Client: The target is a bacterial restriction endonuclease: MQLLNLKPNHKSVTAYYQSLGKFDQINIFNESAVKVAFQNLLETCGRQFDWSLVLEWTIKRPKLKPLRVDGAVVDAFKLTHGFWEAKDEHDDLGKEVRAKLELGYPKDNILFQSPKRAILYQNGRLVLDEDITKPENLVGTLKHFFEYLPRSICS

The starting design is a 66-residue minibinder: DDDIFDDDDYDELYALLRYLRRYIEALEEFGGSEDGRRLLRFYRRMYRYLYRIYREARRRRRRRRQ

Backbone model:
Amino acid sequence: MQLLNLKPNHKSVTAYYQSLGKFDQINIFNESAVKVAFQNLLETCGRQFDWSLVLEWTIKRPKLKPLRVDGAVVDAFKLTHGFWEAKDEHDDLGKEVRAKLELGYPKDNILFQSPKRAILYQNGRLVLDEDITKPENLVGTLKHFFEYLPRSICS
Amino acid sequence: DDDIFDDDDYDELYALLRYLRRYIEALEEFGGSEDGRRLLRFYRRMYRYLYRIYREARRRRRRRRQ
């Protein structure tokens, strides 16, 4: 099983927090700024798996309107391994997540993220709801997201 | 063994992964039954295993061609 090689003091993690601190200093804390910083972190982590982050991904649904997410992690054969949806600091992430799930957003491996909080759904279940201002929690969330492998129902 | 994983083995693995990707996508779209979800989980695990082998094989192939 491929593991994400990432520690709380890794340069990509510290660069992420430095970017957020810089945005805060110049009072630019909106969804776009949050997306750029986190996008860079996701791309760095994805390279370990030979996966790319494809922005503004469309999720097709039979007989329903397509859904759009901020990004999808995609491999060399274009299979998706996870989805990412970002929100800015001013949004209630819990409320936004509930609304998106009620609209039919996937629950297989989807990471909802704001500057201070991450909510992760896998296999139809809430797996993590963490304060990601703490580097340990951010790393743990990313490990669950990238290392996700659906469990066999064979028991 | 590393010594017997040649360019033909690489091409076969590539073709298998392309086939499995399409099958997984079909199950994601049309396999809403309990049996379909079971197959999806099984093939996703197999795909992830084979993809790791493919990535390593591709890395070795690039080294030989440089």

Where do they meet?

Consultant: Two binder helices lie against a site made mostly of loops, including the target's Asp75 to His81, Gln48 to Trp51 and the stretch around Leu149. All the structures and binding effects here are computed, with none measured in a laboratory. Each candidate is compared with the baseline, the best design so far.

Client: What does R38F+R58N do? On the binder's second helix, Arg38 rests on target Ile153 and Arg58 forms a salt bridge with target Asp50.

Consultant: This candidate is predicted to bind much more weakly, with no reliable pose. Asparagine cannot keep the charge pairing, which may matter, but either change could be responsible.

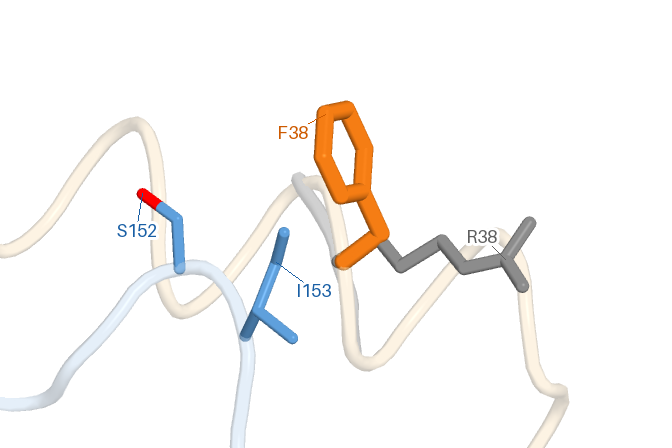
R38F near target Ser152 and Ile153, with old side chains gray, new ones orange and target residues blue in the close-ups. These views use one predicted model apiece and draw its polar contacts as dashes; a bond that most other predictions lack is treated as absent in the text.

Client: And L17V+R48W? Leu17, on the first helix, touches target Phe77. Arg48, on the second, lies against target Trp51 and Leu149 and hydrogen-bonds to the Tyr148 backbone.

Consultant: Predicted binding is far weaker, and the placement is uncertain. Valine may fall short of Phe77, or rigid tryptophan may fit poorly where arginine bends.

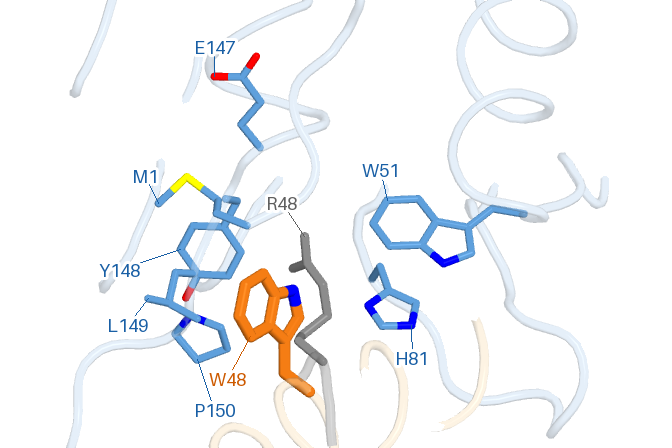
R48W among target Trp51, Tyr148 and Leu149.

Client: What about I24L+R45K? Binder Ile24 contacts target Leu79, while Arg45 contacts target Leu149 and Ser152.

Consultant: Conservative as both changes are, the candidate is predicted to bind much more weakly. With no dependable pose, the cause is unclear.

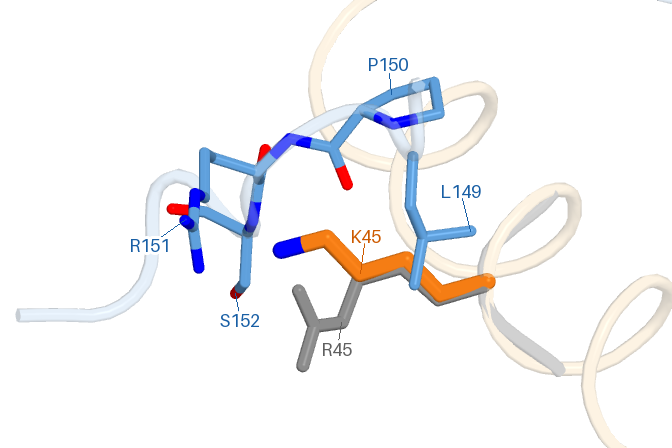
R45K, overlaid on the earlier pose, beside target Leu149 and Ser152.

Client: How does Y51P fare? Binder Tyr51 sits against the target's Asp50, Trp51, Asp75, Ala76 and Phe77, hydrogen-bonding to Asp50 and the Ala76 backbone.

Consultant: It is expected to bind far more weakly, and no convincing complex emerges. Proline removes the ring and hydroxyl, and probably disturbs the second helix too.

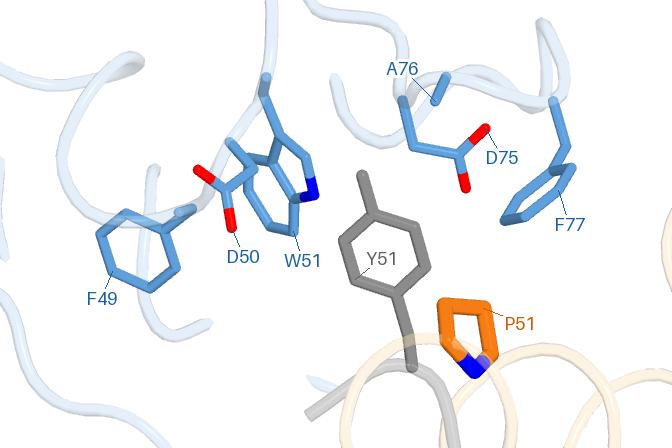
Y51P facing target Asp50, Trp51, Ala76 and Phe77.

Client: What happens with E25R? Glu25, on the first helix, only grazes target Lys78 and Leu79.

Consultant: The prediction is much weaker binding. Arg25 gains a hydrogen bond to the Lys78 backbone, while binder Tyr51 loses touch with target Trp51. Those small shifts hardly explain so large a drop.

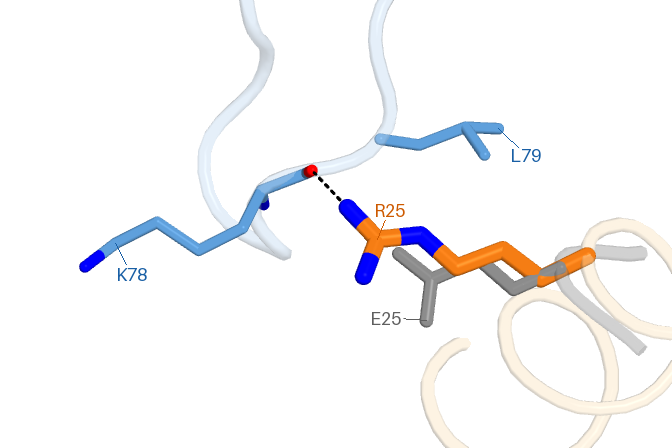
E25R beside target Lys78 and Leu79.

Client: And E29Y+R59W? Binder Glu29 touches target Pro62, and Arg59 has no lasting target contact.

Consultant: This one is predicted to bind more tightly and becomes the baseline. Tyr29 lies against target Arg61 as well as Pro62, plausibly because a flat ring suits their hydrocarbon surfaces. Trp59 stays clear of the target, though its contribution cannot be excluded. Binder Tyr51 again leaves target Trp51, so that contact seems dispensable.

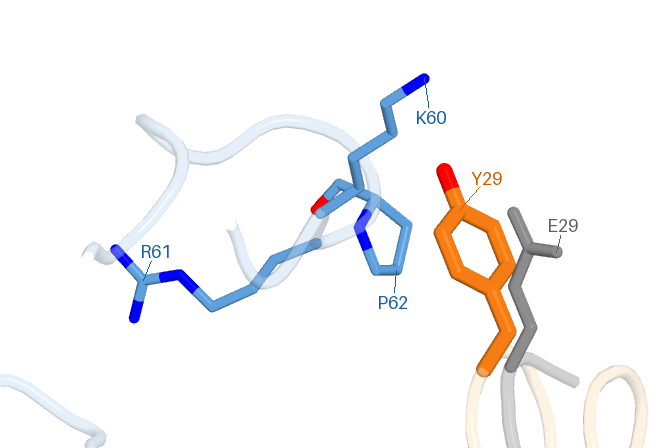
E29Y alongside target Lys60, Arg61 and Pro62.

Client: What does E25R do on this baseline, where Glu25 still just brushes target Lys78 and Leu79?

Consultant: Again it is predicted to bind much more weakly. Arg25 merely skims Leu79, so contacts offer little explanation. Adding positive charge to an arginine-rich binder near target Lys78 might be unfavorable.

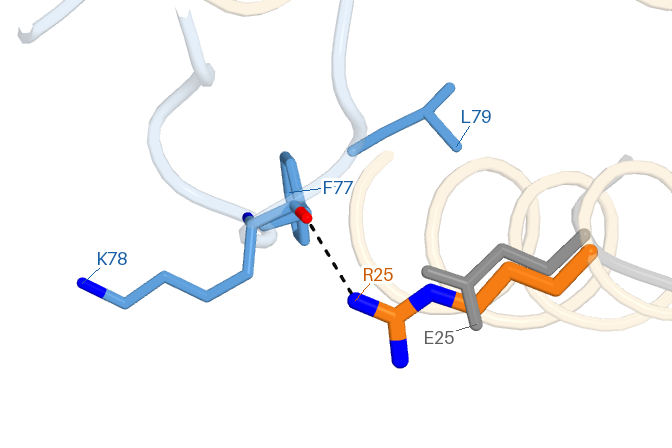
E25R near target Phe77, Lys78 and Leu79.

Client: How about Y51N? Binder Tyr51 retains its hydrogen bonds and its packing against target Asp50, Asp75, Ala76 and Phe77.

Consultant: Modelled binding is far weaker, without a trustworthy pose. Asparagine can form hydrogen bonds, but presumably lacks the reach and surface to bridge these two target segments.

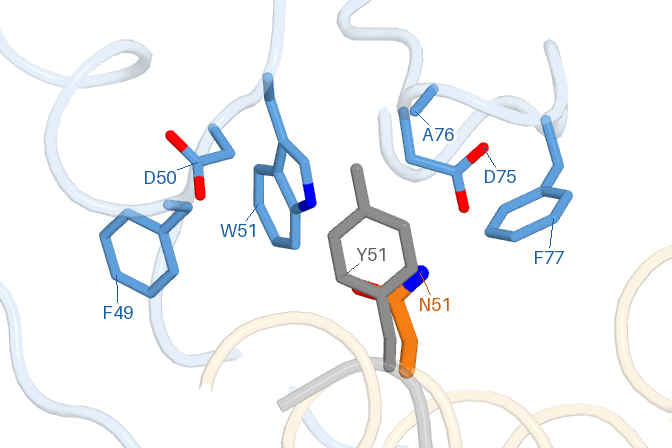
Y51N facing target Asp50, Asp75, Ala76 and Phe77.

Client: And R18S+E25D? Binder Arg18 leans on target Phe77, and Glu25 is at the fringe of target Lys78 and Leu79.

Consultant: The pair is predicted to bind much more weakly and has no settled placement. Serine may leave Phe77 less covered, while aspartate keeps the charge but favors helices less. Their effects cannot be separated.

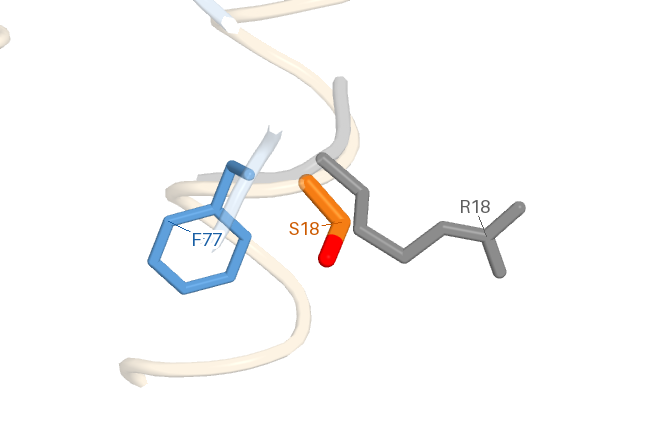
R18S next to target Phe77.

Client: What comes of R45I? Binder Arg45 now touches target Leu149 and hydrogen-bonds to the Pro150 backbone.

Consultant: Tighter binding is predicted, so the change joins the baseline. Ile45 packs against both Leu149 and Pro150, and binder Arg44 gains contact with target Leu79. A compact hydrophobic side chain apparently suits this nonpolar patch well enough to outweigh the lost hydrogen bond.

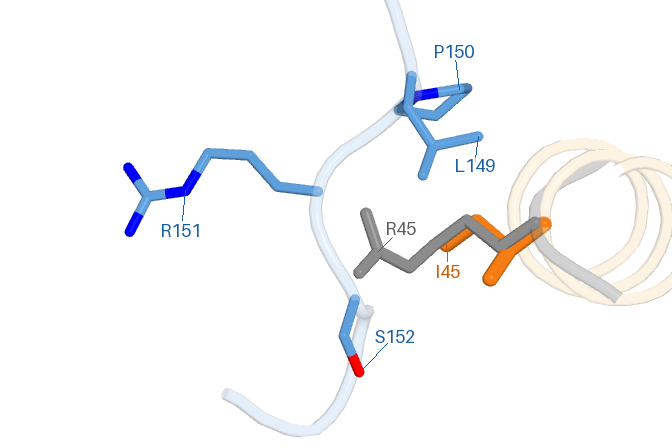
R45I beside target Leu149 and Pro150.

Client: What about R44I+R48N? Binder Arg44 touches target Leu79 and hydrogen-bonds to the Thr80 backbone. Arg48 still meets target Trp51, Leu149 and the Tyr148 backbone.

Consultant: The candidate is predicted to bind about as tightly, and the baseline stays. Ile44 rests on Pro150, while Asn48 scarcely reaches His81 and Leu149. Binder Tyr29 and Ile45 lose some packing, but Arg37 hydrogen-bonds to target Asn123, and Leu40 and Arg41 pick up target Pro150 and Leu149, respectively. The gains may offset the losses.

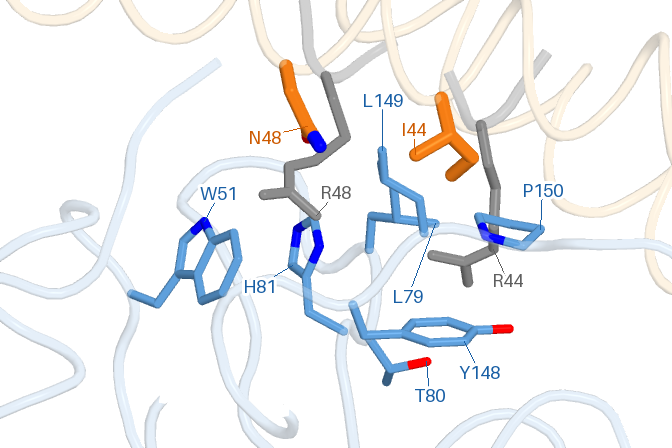
R44I+R48N among target Leu79, His81, Leu149 and Pro150.

Client: And F42E+R55Q? Binder Phe42 lies on target Ile153. Arg55 touches target Asp50 and hydrogen-bonds to Gln2 and the Gln48 backbone.

Consultant: It is predicted to bind more weakly. Gln55 keeps the Gln48 and Asp50 contacts but loses Gln2, Glu42 makes no stable contact, and binder Ile45 slips off target Leu149. Lost hydrophobic packing and the lost hydrogen bond could both contribute.

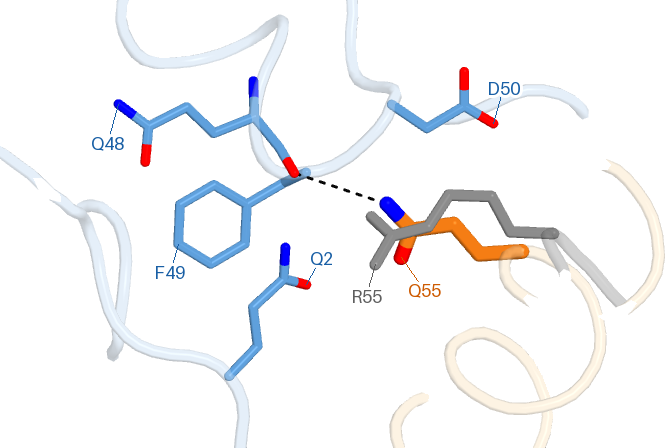
R55Q near target Gln2, Gln48 and Asp50.

Client: How does R18W+Y51W do? Both binder residues touch target Phe77, and Tyr51 also hydrogen-bonds to target Asp50 and Ala76.

Consultant: Far weaker binding is expected, with no credible pose. Tryptophan is bulkier and lacks tyrosine's hydroxyl, so aromatic character alone may not suffice at 51, although R18W could share the blame.

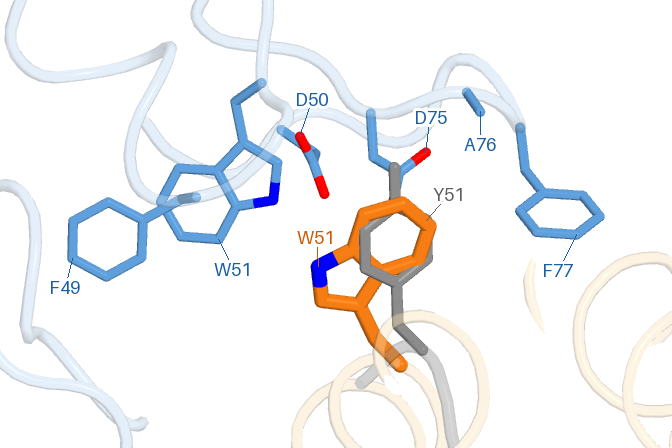
Y51W facing target Asp50, Ala76 and Phe77.

Client: What about R44N+Y47R? Binder Arg44 meets target Leu79 and Thr80. Tyr47 hydrogen-bonds to target Asp75 and packs against it, Leu79 and His81.

Consultant: This candidate is predicted to bind much more weakly. The pose shifts, Asn44 loses steady contact, and Arg47 keeps Leu79 but bonds to the Phe77 backbone instead of Asp75. Binder Arg21 and Ile24 leave Leu79, and Arg37 approaches the like-charged target Lys63. Losing the tyrosine may unseat the binder.

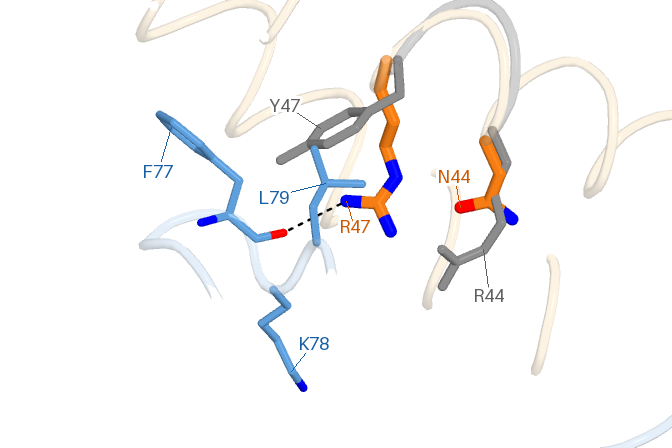
R44N+Y47R near target Phe77, Lys78 and Leu79, with the old binder overlaid on the new pose.

Client: And Y47H alone, replacing that tyrosine against target Asp75, Leu79 and His81?

Consultant: Predicted binding is much weaker. His47 keeps only Leu79, and binder Tyr29 loses target Arg61 and Pro62. Gains elsewhere, including a salt bridge from binder Arg55 to target Asp50, do not compensate. Histidine is probably too short to replace tyrosine's link to Asp75.

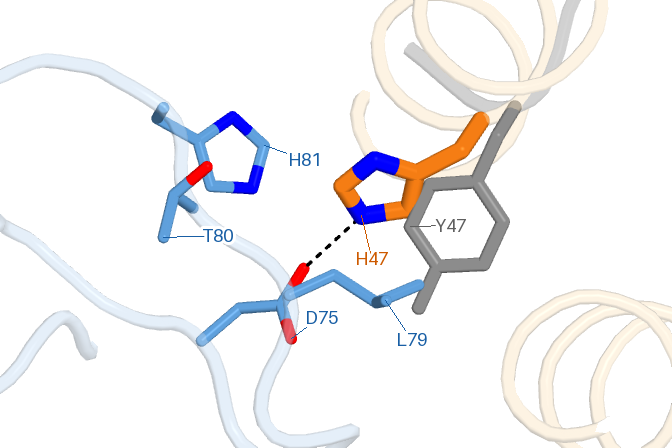
Y47H near target Asp75, Leu79 and His81, with the old binder overlaid on the new pose.

Client: What does E25Y+Y54A do? Binder Glu25 lightly touches target Lys78 and Leu79, and Tyr54 rests on target Phe77.

Consultant: It is predicted to bind far more weakly, in a different pose. Tyr25 meets target Ile59, Arg61, Phe83 and Pro106 and hydrogen-bonds to Asp108, while Ala54 has no steady partner. Those new contacts likely reflect a displaced binder, and either change could cause that.

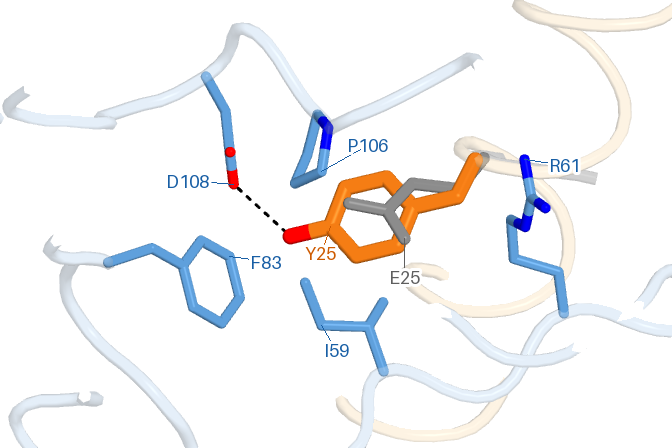
E25Y among target Ile59, Arg61, Phe83, Pro106 and Asp108, with the old binder overlaid on the new pose.

Client: How about R21A+A57L? Binder Arg21 lies against target Phe77 and Leu79 and hydrogen-bonds to the Phe77 backbone. Ala57 has no persistent target contact.

Consultant: The pair is predicted to bind more tightly, and both changes carry forward. Ala21 only brushes those residues, but binder Arg22 takes over the hydrogen bond. Leu57 stays off the target. Alanine may ease crowding, or leucine may steady the binder, but neither is isolated.

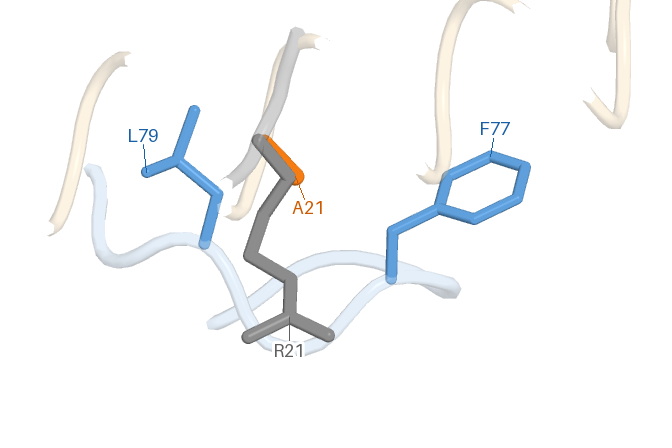
R21A beside target Phe77 and Leu79.

Client: And Y47Q+Y49H? Binder Tyr47 still meets target Asp75, Leu79 and His81, whereas Tyr49 has no regular target partner.

Consultant: Much weaker binding is predicted, and the pose differs. Gln47 touches Leu79 and bonds to the Phe77 backbone, while His49 reaches target Ile153. As with the other replacements at 47, the Asp75 and His81 contacts vanish, a likely contributor.

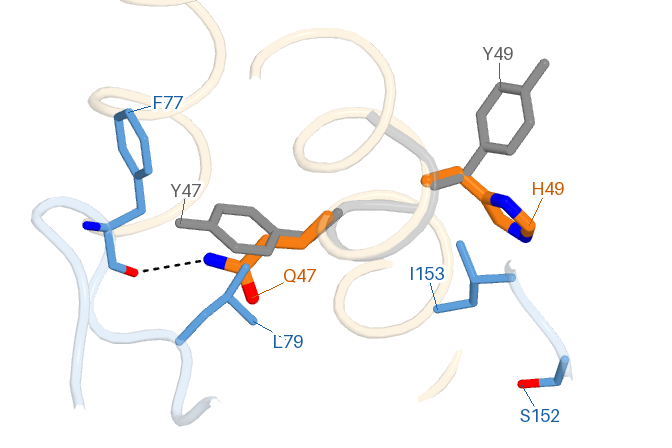
Y47Q+Y49H near target Phe77, Leu79 and Ile153, with the old binder overlaid on the new pose.

Client: What about E25R+R38A? Binder Glu25 grazes target Leu79, and Arg38 now lacks a steady contact.

Consultant: This candidate is expected to bind more weakly. Arg25 bonds to the target's Phe77 backbone while binder Arg22 loses that bond, suggesting competition in this baseline. Ala38 just skims target Ile153, and binder Tyr51 loses its packing on target Asp50.

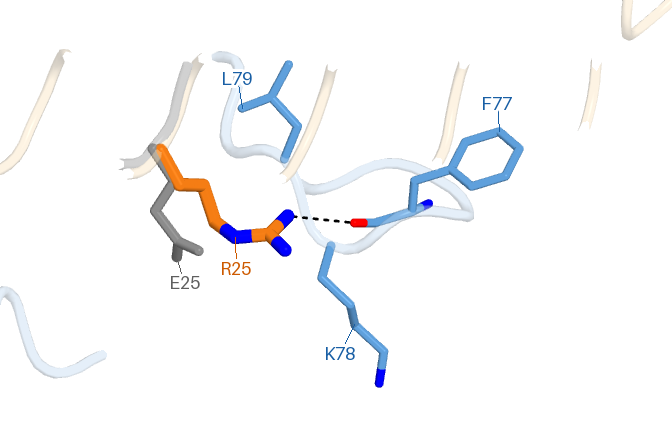
E25R near target Phe77, Lys78 and Leu79.

Client: Which design comes out best?

Consultant: The one carrying R21A+E29Y+R45I+A57L+R59W. It is predicted to bind much more tightly than the starting design, with a confidently modelled interface.

Its sequence is: DDDIFDDDDYDELYALLRYLARYIEALEYFGGSEDGRRLLRFYRIMYRYLYRIYRELRWRRRRRRQ

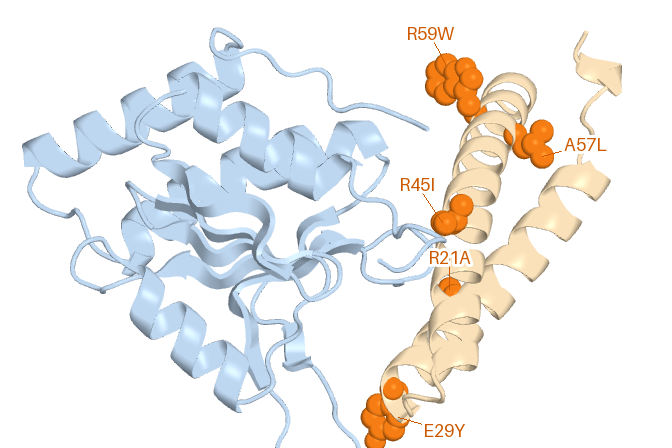
The whole final complex, with the target pale blue, the binder pale orange and the side chains that differ from the start as orange spheres.

Client: So what does this target want from a binder?

Consultant: The predictions favor tyrosines at binder positions 47 and 51, each combining ring packing with hydrogen bonds: Tyr47 to target Asp75, and Tyr51 to target Asp50 and the Ala76 backbone. They also favor keeping target Phe77 covered by binder Tyr14, Leu17, Arg18 and Tyr54, and target Leu79 by Ile24, though those positions are not tested singly.

At the edges, they favor hydrophobic isoleucine at 45 against target Leu149 and Pro150 and, less certainly, an aromatic ring at 29 along target Lys60 to Pro62. Position 21 can be small, with Arg22 supplying the backbone hydrogen bond. Arginines at 55 and 58 seem worth keeping near target Asp50, while those at 44 and 48 can be replaced together with little predicted effect.

They argue against replacing either central tyrosine, stripping side chains from around Phe77, or putting arginine at 25, where glutamate fares best despite making so little contact.